Antibody variants against a phage gp6-like head-tail connector protein

A surface that mixes hydrophobic side chains with charges of both signs is chemically demanding: a binder must cover the former without leaving the latter cut off from water and unpaired. The site on the phage gp6-like head-tail connector protein, approached here by an antibody Fv, poses this problem. All structures and binding outcomes below are computational estimates, and none has been measured.

Target sequence: MSVTVERFKKAMNLDDVEEEDELIEGYLAAAEHSIKTAVGEDKLGNFYARKIVASLLDVAVIAVAGSYYTYRLSLSDAQAYPINLTSNAIIGQLRGLYDVFMEGEDE

Starting design: VH: QVELVQSGAEVKKPGESLKISCKGSGYTFTKFLIGWVRQAPGKGLEWMGEIMPRLSETEYSPSFQGQVTISADKSISTAYLQWSSLKASDTAMYYCARITSRSQEASYWGQGTLVTVSS VL: DIALTQPASVSGSPGQSITISCTGTSSNGRKLKYVSWYQQHPGKAPKLMIYEDSKRPSGVSNRFSGSKSGNTASLTISGLQAEDEADYYCSSYAEGSSDIVFGGGTKLTVL

The two are predicted to dock like this:
């Protein structure tokens, strides 16, 4: 996982919140899984490791996990987590990169 | 027919700059990566790095990060390898290769560019 | 950061089979992903012989076969011919890395 709990806390201004590390780890893992499911499988392990991909992924993970954290006190099943426009745009960019990365197999 | 044609041999002095080229033809240039490989005289192959021309996205081997610049001009299907200040230790054969992005094999290779750096 | 180790040289007689090994080592226990094999005759560019551990490109003789077990890959050349005399390189990358690595190369001599 490229986004640490410490890095997440700095991004969210939560530097003094020590008791929630396991919760934050769970949100980071869930966010990363959700984004990778939307973008595509990397069973060879070389797509998400690329510099431009990793930087986009990190920003999206922080945004999605931040949304999970902010709305962790769930109000109802009908309330959807707010979709962060930045994370949706980055997921779209990641899907575009993924398609280009995978196209090179067919020629 | 897929072809990678490299620029001709170079003889240079230490401290001089150099930019060598690799022109791809016979395929959709932006669907593949271009990698650069060094081979010092009598030595083995060394991976230097690669570029995804569609996005000008580069990845460098740690040994070559900051030592060379890899670039591409997709409008003319050409990749470049560039030094700002050559050293005698840069004397080598330099190959470009077309890299399949997913599986990272180099299926097509240029003919090589011999670079000789001597005082 | 993975290193690929090959024997410096191997030799065989025409008609024999030989095997060249390629062993990956890493300080972090990372596993090899796809291994490729390249043949290089003196003064010429390398040629892809095997990709994705065991696949042959079109135009490569079925005398060349590749395999991988654990972090060790093998190139086997059966029915050895004089034209097989060349240097052979493996390449791979580590899990979670975009960095390609070559082995040190193996000189095959056909006696």
């Amino acid at each position: 996982m490229s986004v640490t709990v410490e890095r997440f806390k700095k991004a969210m201004n939560l530097d003094d919140v020590e008791e929630e590390d396991e919760l934050i780890e769970g949100y980071l893992a869930a966010a990363e899984h959700s984004i990778k499911t939307a973008v595509g499988e990397d069973k060879l392990g070389n797509f998400y490791a690329r510099k431009i991909v990793a930087s986009l992924l990190d920003v999206a993970v922080i945004a999605v996990a931040g949304s999970y954290y902010t709305y962790r006190l769930s109000l109802s099943d009908a309330q959807a987590y707010p979709i962060n426009l930045t994370s949706n745009a980055i997921i779209g960019q990641l899907r575009g990169l993924y398609d280009v990365f995978m196209e090179g197999e067919d020629e | 027919q897929v072809e990678l044609v490299q620029s001709g041999a170079e003889v240079k002095k230490p401290g001089e700059s150099l930019k060598i080229s690799c022109k791809g033809s016979g395929y959709t240039f932006t669907k593949f990566l271009i990698g650069w490989v060094r081979q010092a005289p009598g030595k083995g192959l060394e991976w230097m790095g690669e570029i995804m021309p569609r996005l000008s996205e580069t990845e460098y081997s740690p040994s070559f990060q900051g030592q060379v610049t890899i670039s591409a001009d997709k409008s003319i299907s050409t990749a470049y390898l560039q030094w700002s200040s050559l050293k005698a230790s840069d004397t080598a054969m330099y190959y470009c290769a077309r890299i399949t992005s997913r599986s990272q094999e180099a299926s097509y290779w240029g003919q090589g560019t011999l670079v000789t750096v001597s005082s | 950061d993975i290193a690929l180790t090959q024997p410096a040289s191997v030799s065989g007689s025409p008609g024999q089979s030989i095997t060249i090994s390629c062993t990956g080592t890493s300080s972090n226990g990372r596993k090899l992903k796809y291994v490729s094999w390249y043949q290089q005759h003196p003064g010429k560019a390398p040629k892809l012989m095997i990709y994705e551990d065991s696949k042959r490109p079109s135009g490569v003789s079925n005398r060349f076969s590749g395999s991988k077990s654990g972090n060790t890959a093998s190139l086997t050349i059966s029915g050895l011919q004089a034209e097989d005399e060349a240097d052979y390189y493996c390449s791979s990358y580590a899990e979670g890395s975009s960095d390609i690595v070559f082995g040190g190369g193996t000189k095959l001599t056909v006696l």

Numbering is sequential along each chain. Binder residues carry the label VH or VL, and unlabelled residues belong to the target. At the start, VH meets Arg50 to Ile52 and the stretch from Leu97 to Glu107, while VL lies against the loop around Leu44. Each round edits the running best, and only improvements are carried forward.

In round 1, VH Lys31→Thr + VH Glu59→Trp is predicted to destabilize the complex. The original lysine lies against Glu103 and forms a salt bridge with Glu107, while the glutamate contacts Arg50 and hydrogen-bonds to the Lys51 backbone. The variant cannot be placed reliably on the target, so its contacts offer no explanation.

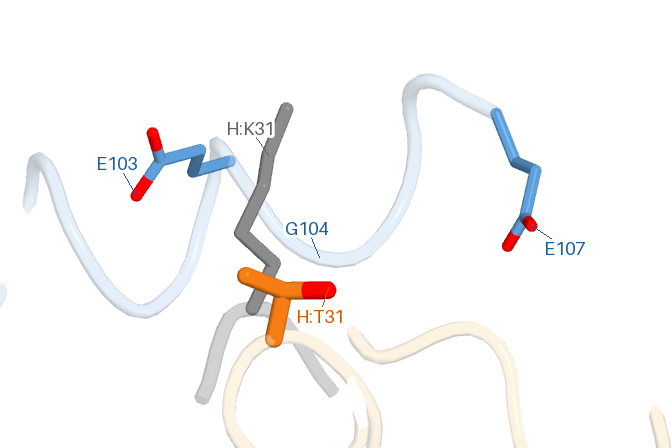
VH Lys31→Thr beside Glu103, Gly104 and Glu107, with the old side chain gray, the new one orange and target residues blue. These views use one predicted model apiece and draw its polar contacts as dashes; the description keeps to bonds found in a majority of the models.

Round 2, VH Ser101→Leu + VL Ser97→Gly, leaves predicted affinity about the same. The leucine still rests on Phe101 but has no hydroxyl to repeat the serine's hydrogen bond to that residue's backbone. VL position 97 only grazes Gly45, Asn46 and Ala49 in either form.

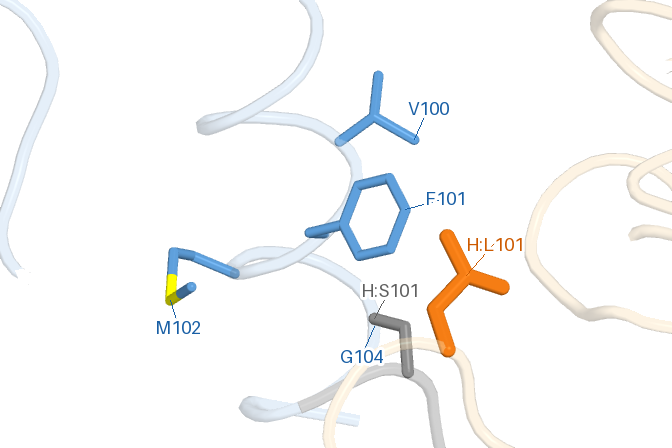
VH Ser101→Leu with target Val100, Phe101, Met102 and Gly104.

In round 3, VH Tyr27→Lys + VH Lys31→Tyr is comparable to the running best by the score. Neither new side chain engages the target steadily, and the salt bridge from VH Lys31 to Glu107 disappears. That bridge may be dispensable, or offset by new VH packing on Val100 and Phe101.

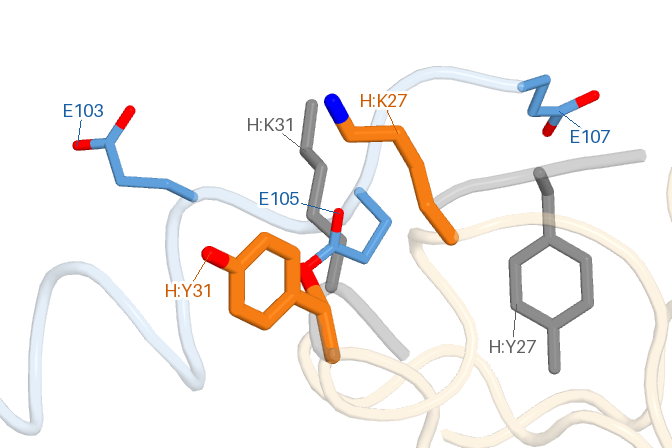
VH Tyr27→Lys + VH Lys31→Tyr with target Glu103, Glu105 and Glu107.

Round 4, VH Glu105→Arg + VL Tyr93→Thr, is expected to enhance affinity and becomes the running best. The glutamate had no steady partner, whereas the arginine forms a salt bridge with Asp106, as VH Arg98 now does. The threonine gives up the tyrosine's packing on Leu44 and Asn46. Reversing a charge beside the target's acidic tail is a plausible source of the gain, although the two edits are not separated.

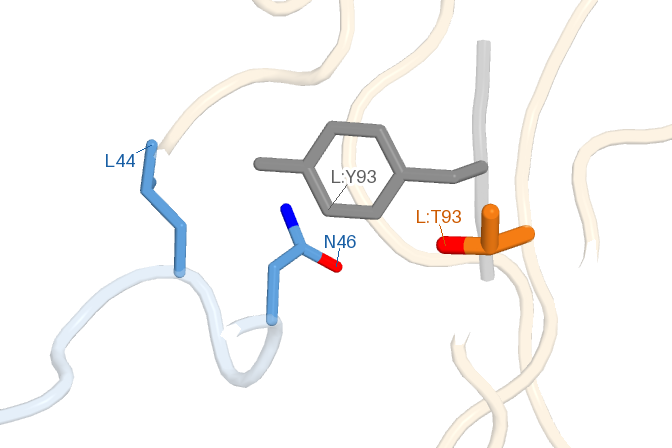
VL Tyr93→Thr with target Leu44 and Asn46.

In round 5, VL Lys33→Ile + VL Ser97→Leu is expected to reduce affinity. The lysine's hydrogen bonds to Asn46 and the Gly45 backbone give way to isoleucine packing on Leu44, while the leucine, like the serine, merely brushes Asn46 and Ala49. The added hydrophobic surface may be too little buried to repay the lost polar contacts.

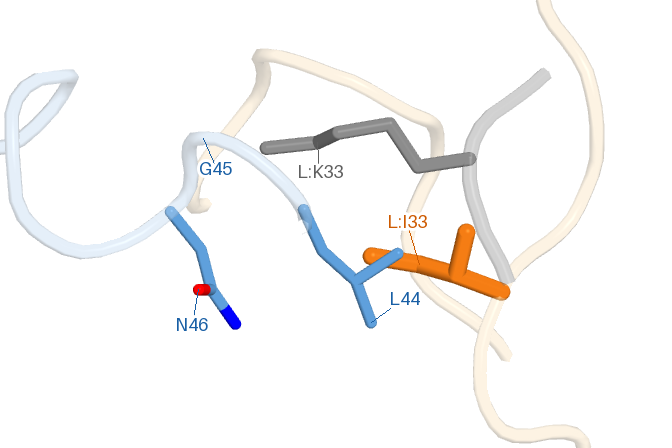
VL Lys33→Ile with target Leu44, Gly45 and Asn46.

Round 6, VH Phe32→Ala + VH Thr100→Ile, is inferior by the score. The phenylalanine lay against Gly104 and Glu105, which alanine does not reach. The threonine contacted Glu105 and Asp106, whereas isoleucine only skims Glu105. The binder also shifts on the target, suggesting that one or both positions help to seat it.

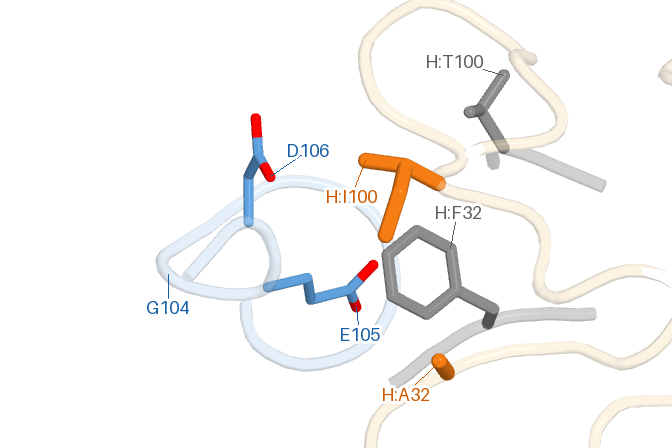
VH Phe32→Ala + VH Thr100→Ile with target Gly104, Glu105 and Asp106.

In round 7, VH Phe32→Lys + VH Arg102→Ser has little effect on predicted stability. The lysine keeps the contact with Gly104 and hydrogen-bonds to the Asp106 backbone. The serine loses the arginine's salt bridge to Glu105 but retains its main-chain hydrogen bonds to Asn46 and Glu105. Such bonds need no particular side chain, which may explain the tolerance.

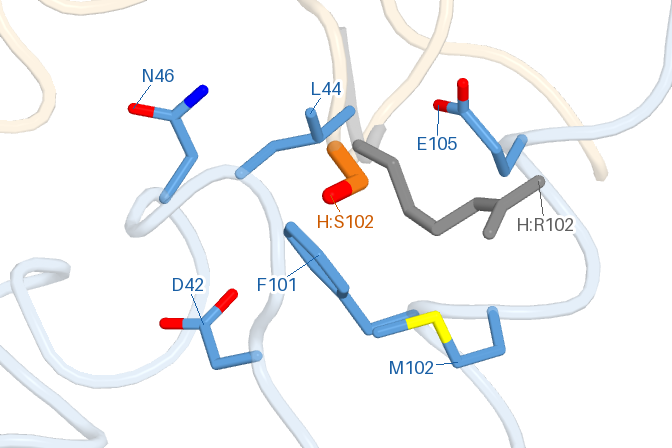
VH Arg102→Ser with target Leu44, Asn46, Phe101, Met102 and Glu105.

Round 8, VH Gln104→Arg, is predicted to stabilize the complex and is carried forward. Glutamine touched Asn46 alone, while the longer arginine also reaches Leu44. Elsewhere, VH Met52 gains contact with Val100, VH Leu55 with Phe101, and VH Lys31 pairs with Glu103. These gains apparently outweigh the cost of bringing a positive charge close to Arg50.

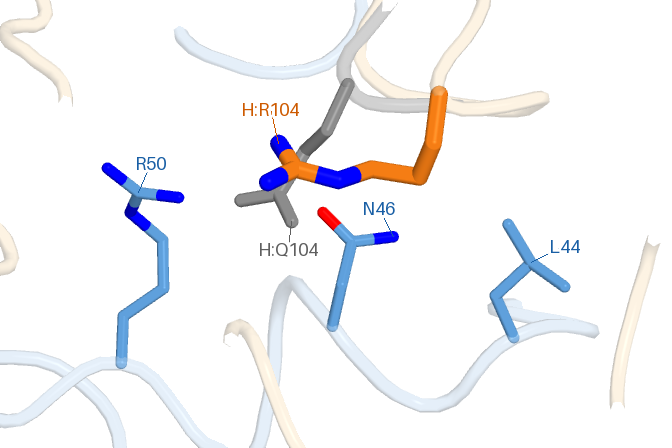
VH Gln104→Arg with target Leu44, Asn46 and Arg50.

In round 9, VH Glu50→Pro is expected to give a much weaker binder. The glutamate formed a salt bridge with the target's Arg50, and proline makes no lasting contact. Loss of the charge pair is a likely cause, though proline can also strain a backbone.

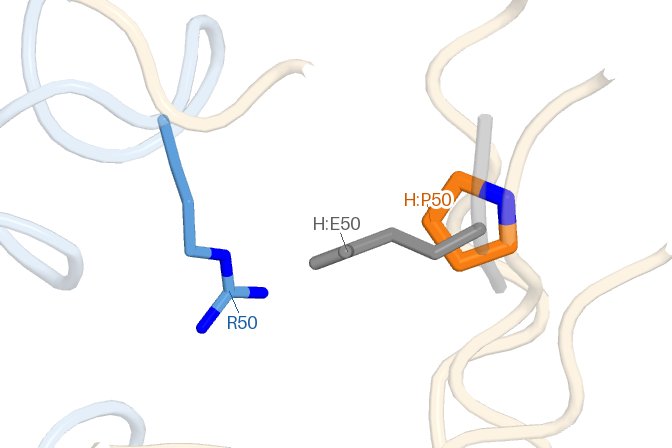
VH Glu50→Pro with target Arg50.

Round 10, VH Glu50→Met, is predicted to destabilize the complex greatly. Methionine likewise loses the bridge to Arg50 and finds no other partner. Because it lacks proline's backbone constraints, the shared result points to the missing carboxylate, which may matter all the more with VH Arg104 also near Arg50.

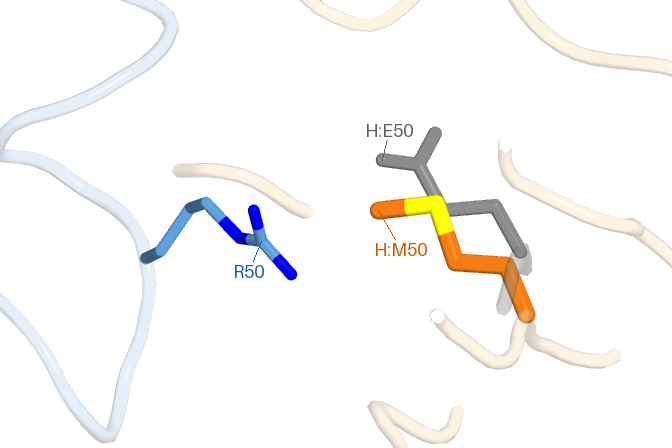
VH Glu50→Met with target Arg50.

In round 11, VL Lys33→Leu leaves expected affinity essentially unchanged. In the present running best the lysine simply leans on Leu44, and leucine does the same. Its positive charge therefore appears to contribute little in this setting.

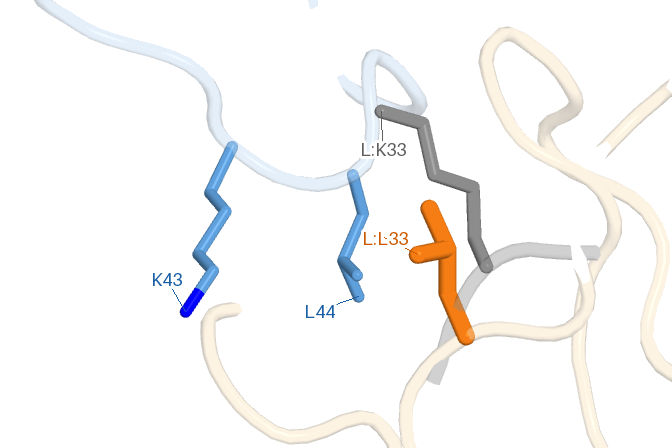
VL Lys33→Leu with target Lys43 and Leu44.

Round 12, VH Arg105→His, is expected to reduce affinity. Arginine both packs against Asp106 and forms a salt bridge with it, whereas the shorter, mostly neutral histidine offers only a hydrogen bond. This single edit supports the inference from round 4 that a positive charge suits this position.

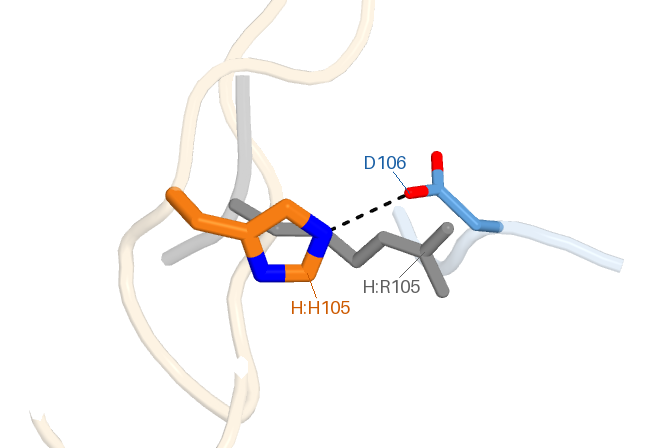
VH Arg105→His with target Asp106, the old binder laid onto the new pose.

In round 13, VH Met52→Phe + VH Glu57→Asp is about level with the running best by the score. Phenylalanine covers Val100 and Phe101 as methionine did. Aspartate keeps the salt bridge to Arg50 and the contact with Ile52, though it no longer reaches Phe101. Each edit conserves the chemical character of its position, which probably accounts for the tolerance.

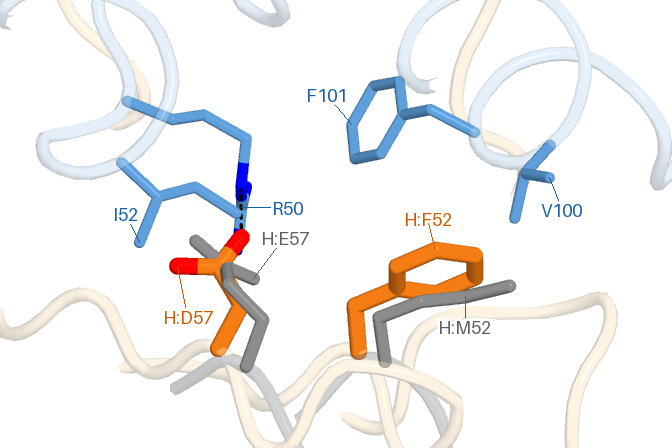
VH Met52→Phe + VH Glu57→Asp with target Arg50, Ile52, Val100 and Phe101.

Round 14, VH Phe32→Arg, makes no clear difference to predicted stability. The ring's packing on Gly104 and Glu105 is replaced by glancing contact with Glu105 and Asp106. An aromatic residue thus seems unnecessary here, and a positive charge that forms no salt bridge brings no evident benefit.

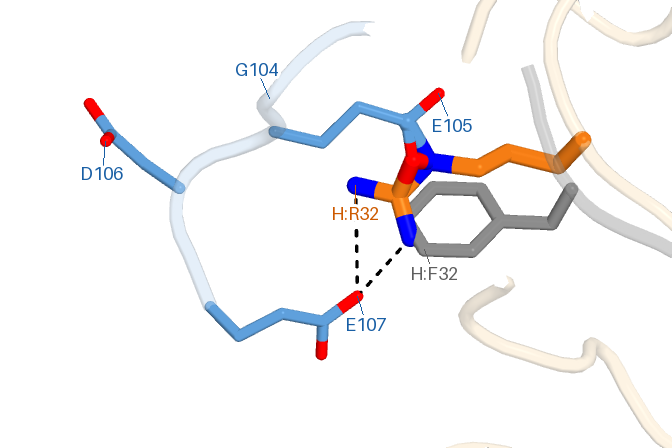
VH Phe32→Arg with target Gly104, Glu105, Asp106 and Glu107.

In round 15, VH Met52→Glu + VH Ser107→Asn is far inferior by the score. The methionine's packing on Val100 and Phe101 is lost, and the glutamate scarcely reaches Arg50. Asparagine preserves the serine's hydrogen bond to Asp106. Placing a charge opposite a hydrophobic patch is the likelier cause, although neither edit is tested alone.

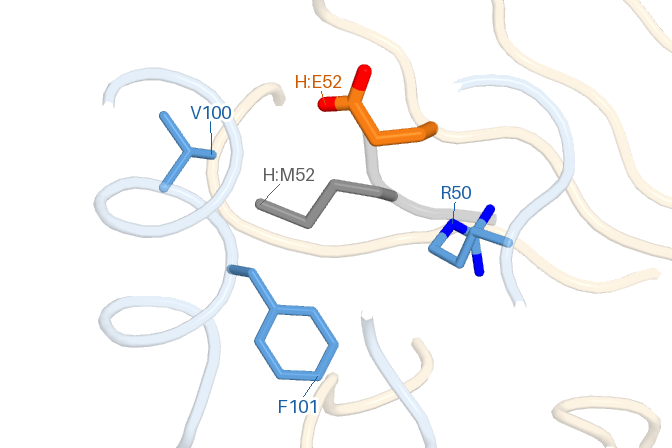
VH Met52→Glu with target Arg50, Val100 and Phe101.

Round 16, VH Leu55→Phe + VH Ser101→Gln, is expected to yield a weaker binder. Where leucine covered Val100 and Phe101, phenylalanine covers Leu97 and Val100. Glutamine contacts Phe101 and makes a main-chain hydrogen bond with Gly104, but loses the serine's bonds to Asn46 and the Phe101 backbone. Either larger side chain could disturb the fit around Phe101.

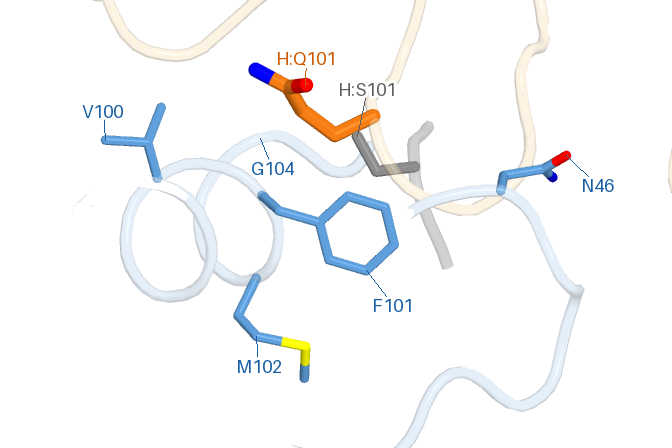
VH Ser101→Gln with target Asn46, Val100, Phe101, Met102 and Gly104.

In round 17, VL Lys33→Gly + VL Ser97→Arg is expected to enhance affinity, and both edits are kept. Glycine relinquishes most of the lysine's contact with Leu44. The arginine hydrogen-bonds through its main chain to Asn46, which the serine only grazed. Since that bond does not use the new charge, the gain may reflect a reseating of the VL loops, to which either edit could contribute.

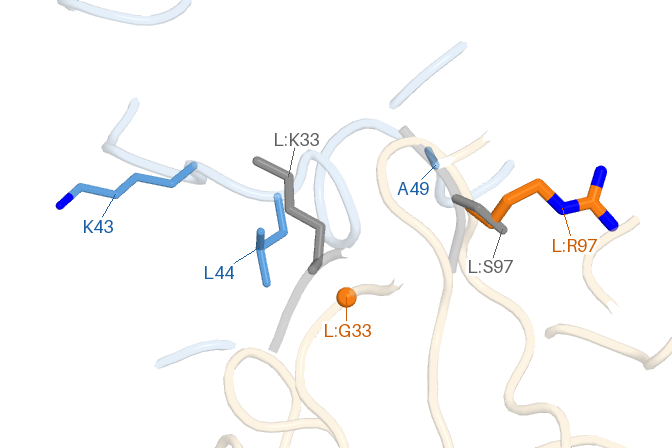
VL Lys33→Gly + VL Ser97→Arg with target Lys43, Leu44 and Ala49.

Round 18, VH Ala106→Gly, is roughly neutral by the score and is not retained. Neither residue has a steady contact with the target. VH Phe32 and VH Arg105 lose their hold on Glu107, apparently at little cost.

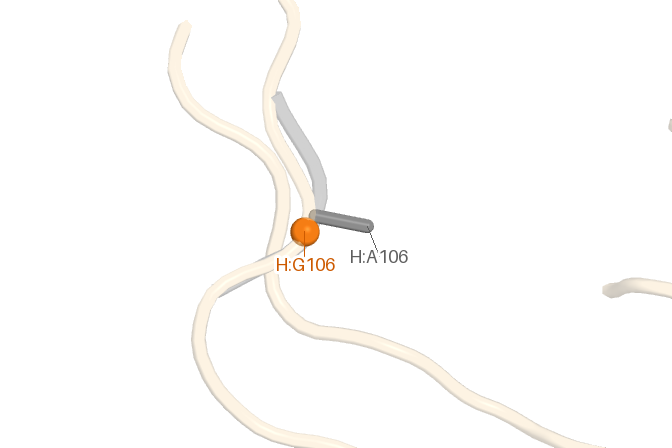
VH Ala106→Gly, with no target residue close enough to be drawn.

The best design of the series is therefore that of round 17, combining VH Gln104→Arg + VH Glu105→Arg + VL Lys33→Gly + VL Tyr93→Thr + VL Ser97→Arg. It is expected to be a much stronger binder than the starting design, and its interface is modelled with confidence.

Final design: VH: QVELVQSGAEVKKPGESLKISCKGSGYTFTKFLIGWVRQAPGKGLEWMGEIMPRLSETEYSPSFQGQVTISADKSISTAYLQWSSLKASDTAMYYCARITSRSRRASYWGQGTLVTVSS VL: DIALTQPASVSGSPGQSITISCTGTSSNGRKLGYVSWYQQHPGKAPKLMIYEDSKRPSGVSNRFSGSKSGNTASLTISGLQAEDEADYYCSSTAEGRSDIVFGGGTKLTVL

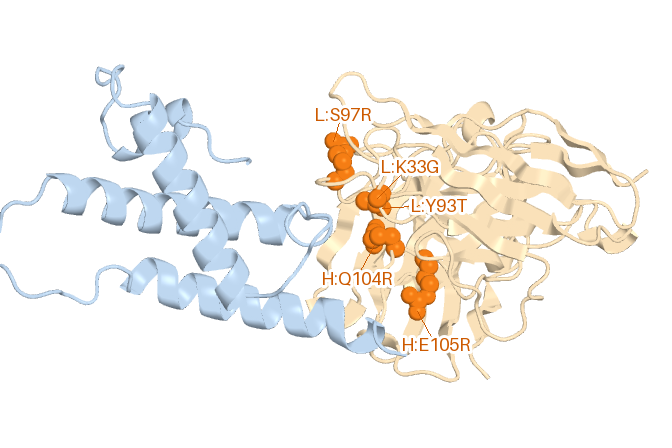
The final complex, with the target pale blue, the binder pale orange and side chains that differ from the start as orange spheres.

The predictions favor a binder that matches each part of this site separately. Opposite Arg50 they favor carboxylates, above all VH Glu50, supported by glutamate or aspartate at VH position 57. Over Val100 and Phe101 they favor hydrophobic cover, from methionine or phenylalanine at VH position 52 together with VH Leu55. Arginine is preferred at VH position 104, against Asn46, and at VH position 105, facing the acidic tail, where its partner is Asp106 in earlier variants and the target's Glu105 in the final design. Along the Leu44 to Asn46 loop, the favored arrangement has main-chain hydrogen bonds from VL Ala94, VL Gly96 and VL Arg97, with small residues at VL positions 33 and 93, although the retained VL edits were assessed only in pairs.

The changes to avoid, by these predictions, are removing the acid at VH position 50, weakening the positive charge at VH position 105 and, probably, introducing an acid at VH position 52. Paired edits also caution against enlarging VH positions 55 and 101 together, making VL positions 33 and 97 both hydrophobic, combining VH Ala32 with VH Ile100, or combining VH Thr31 with VH Trp59.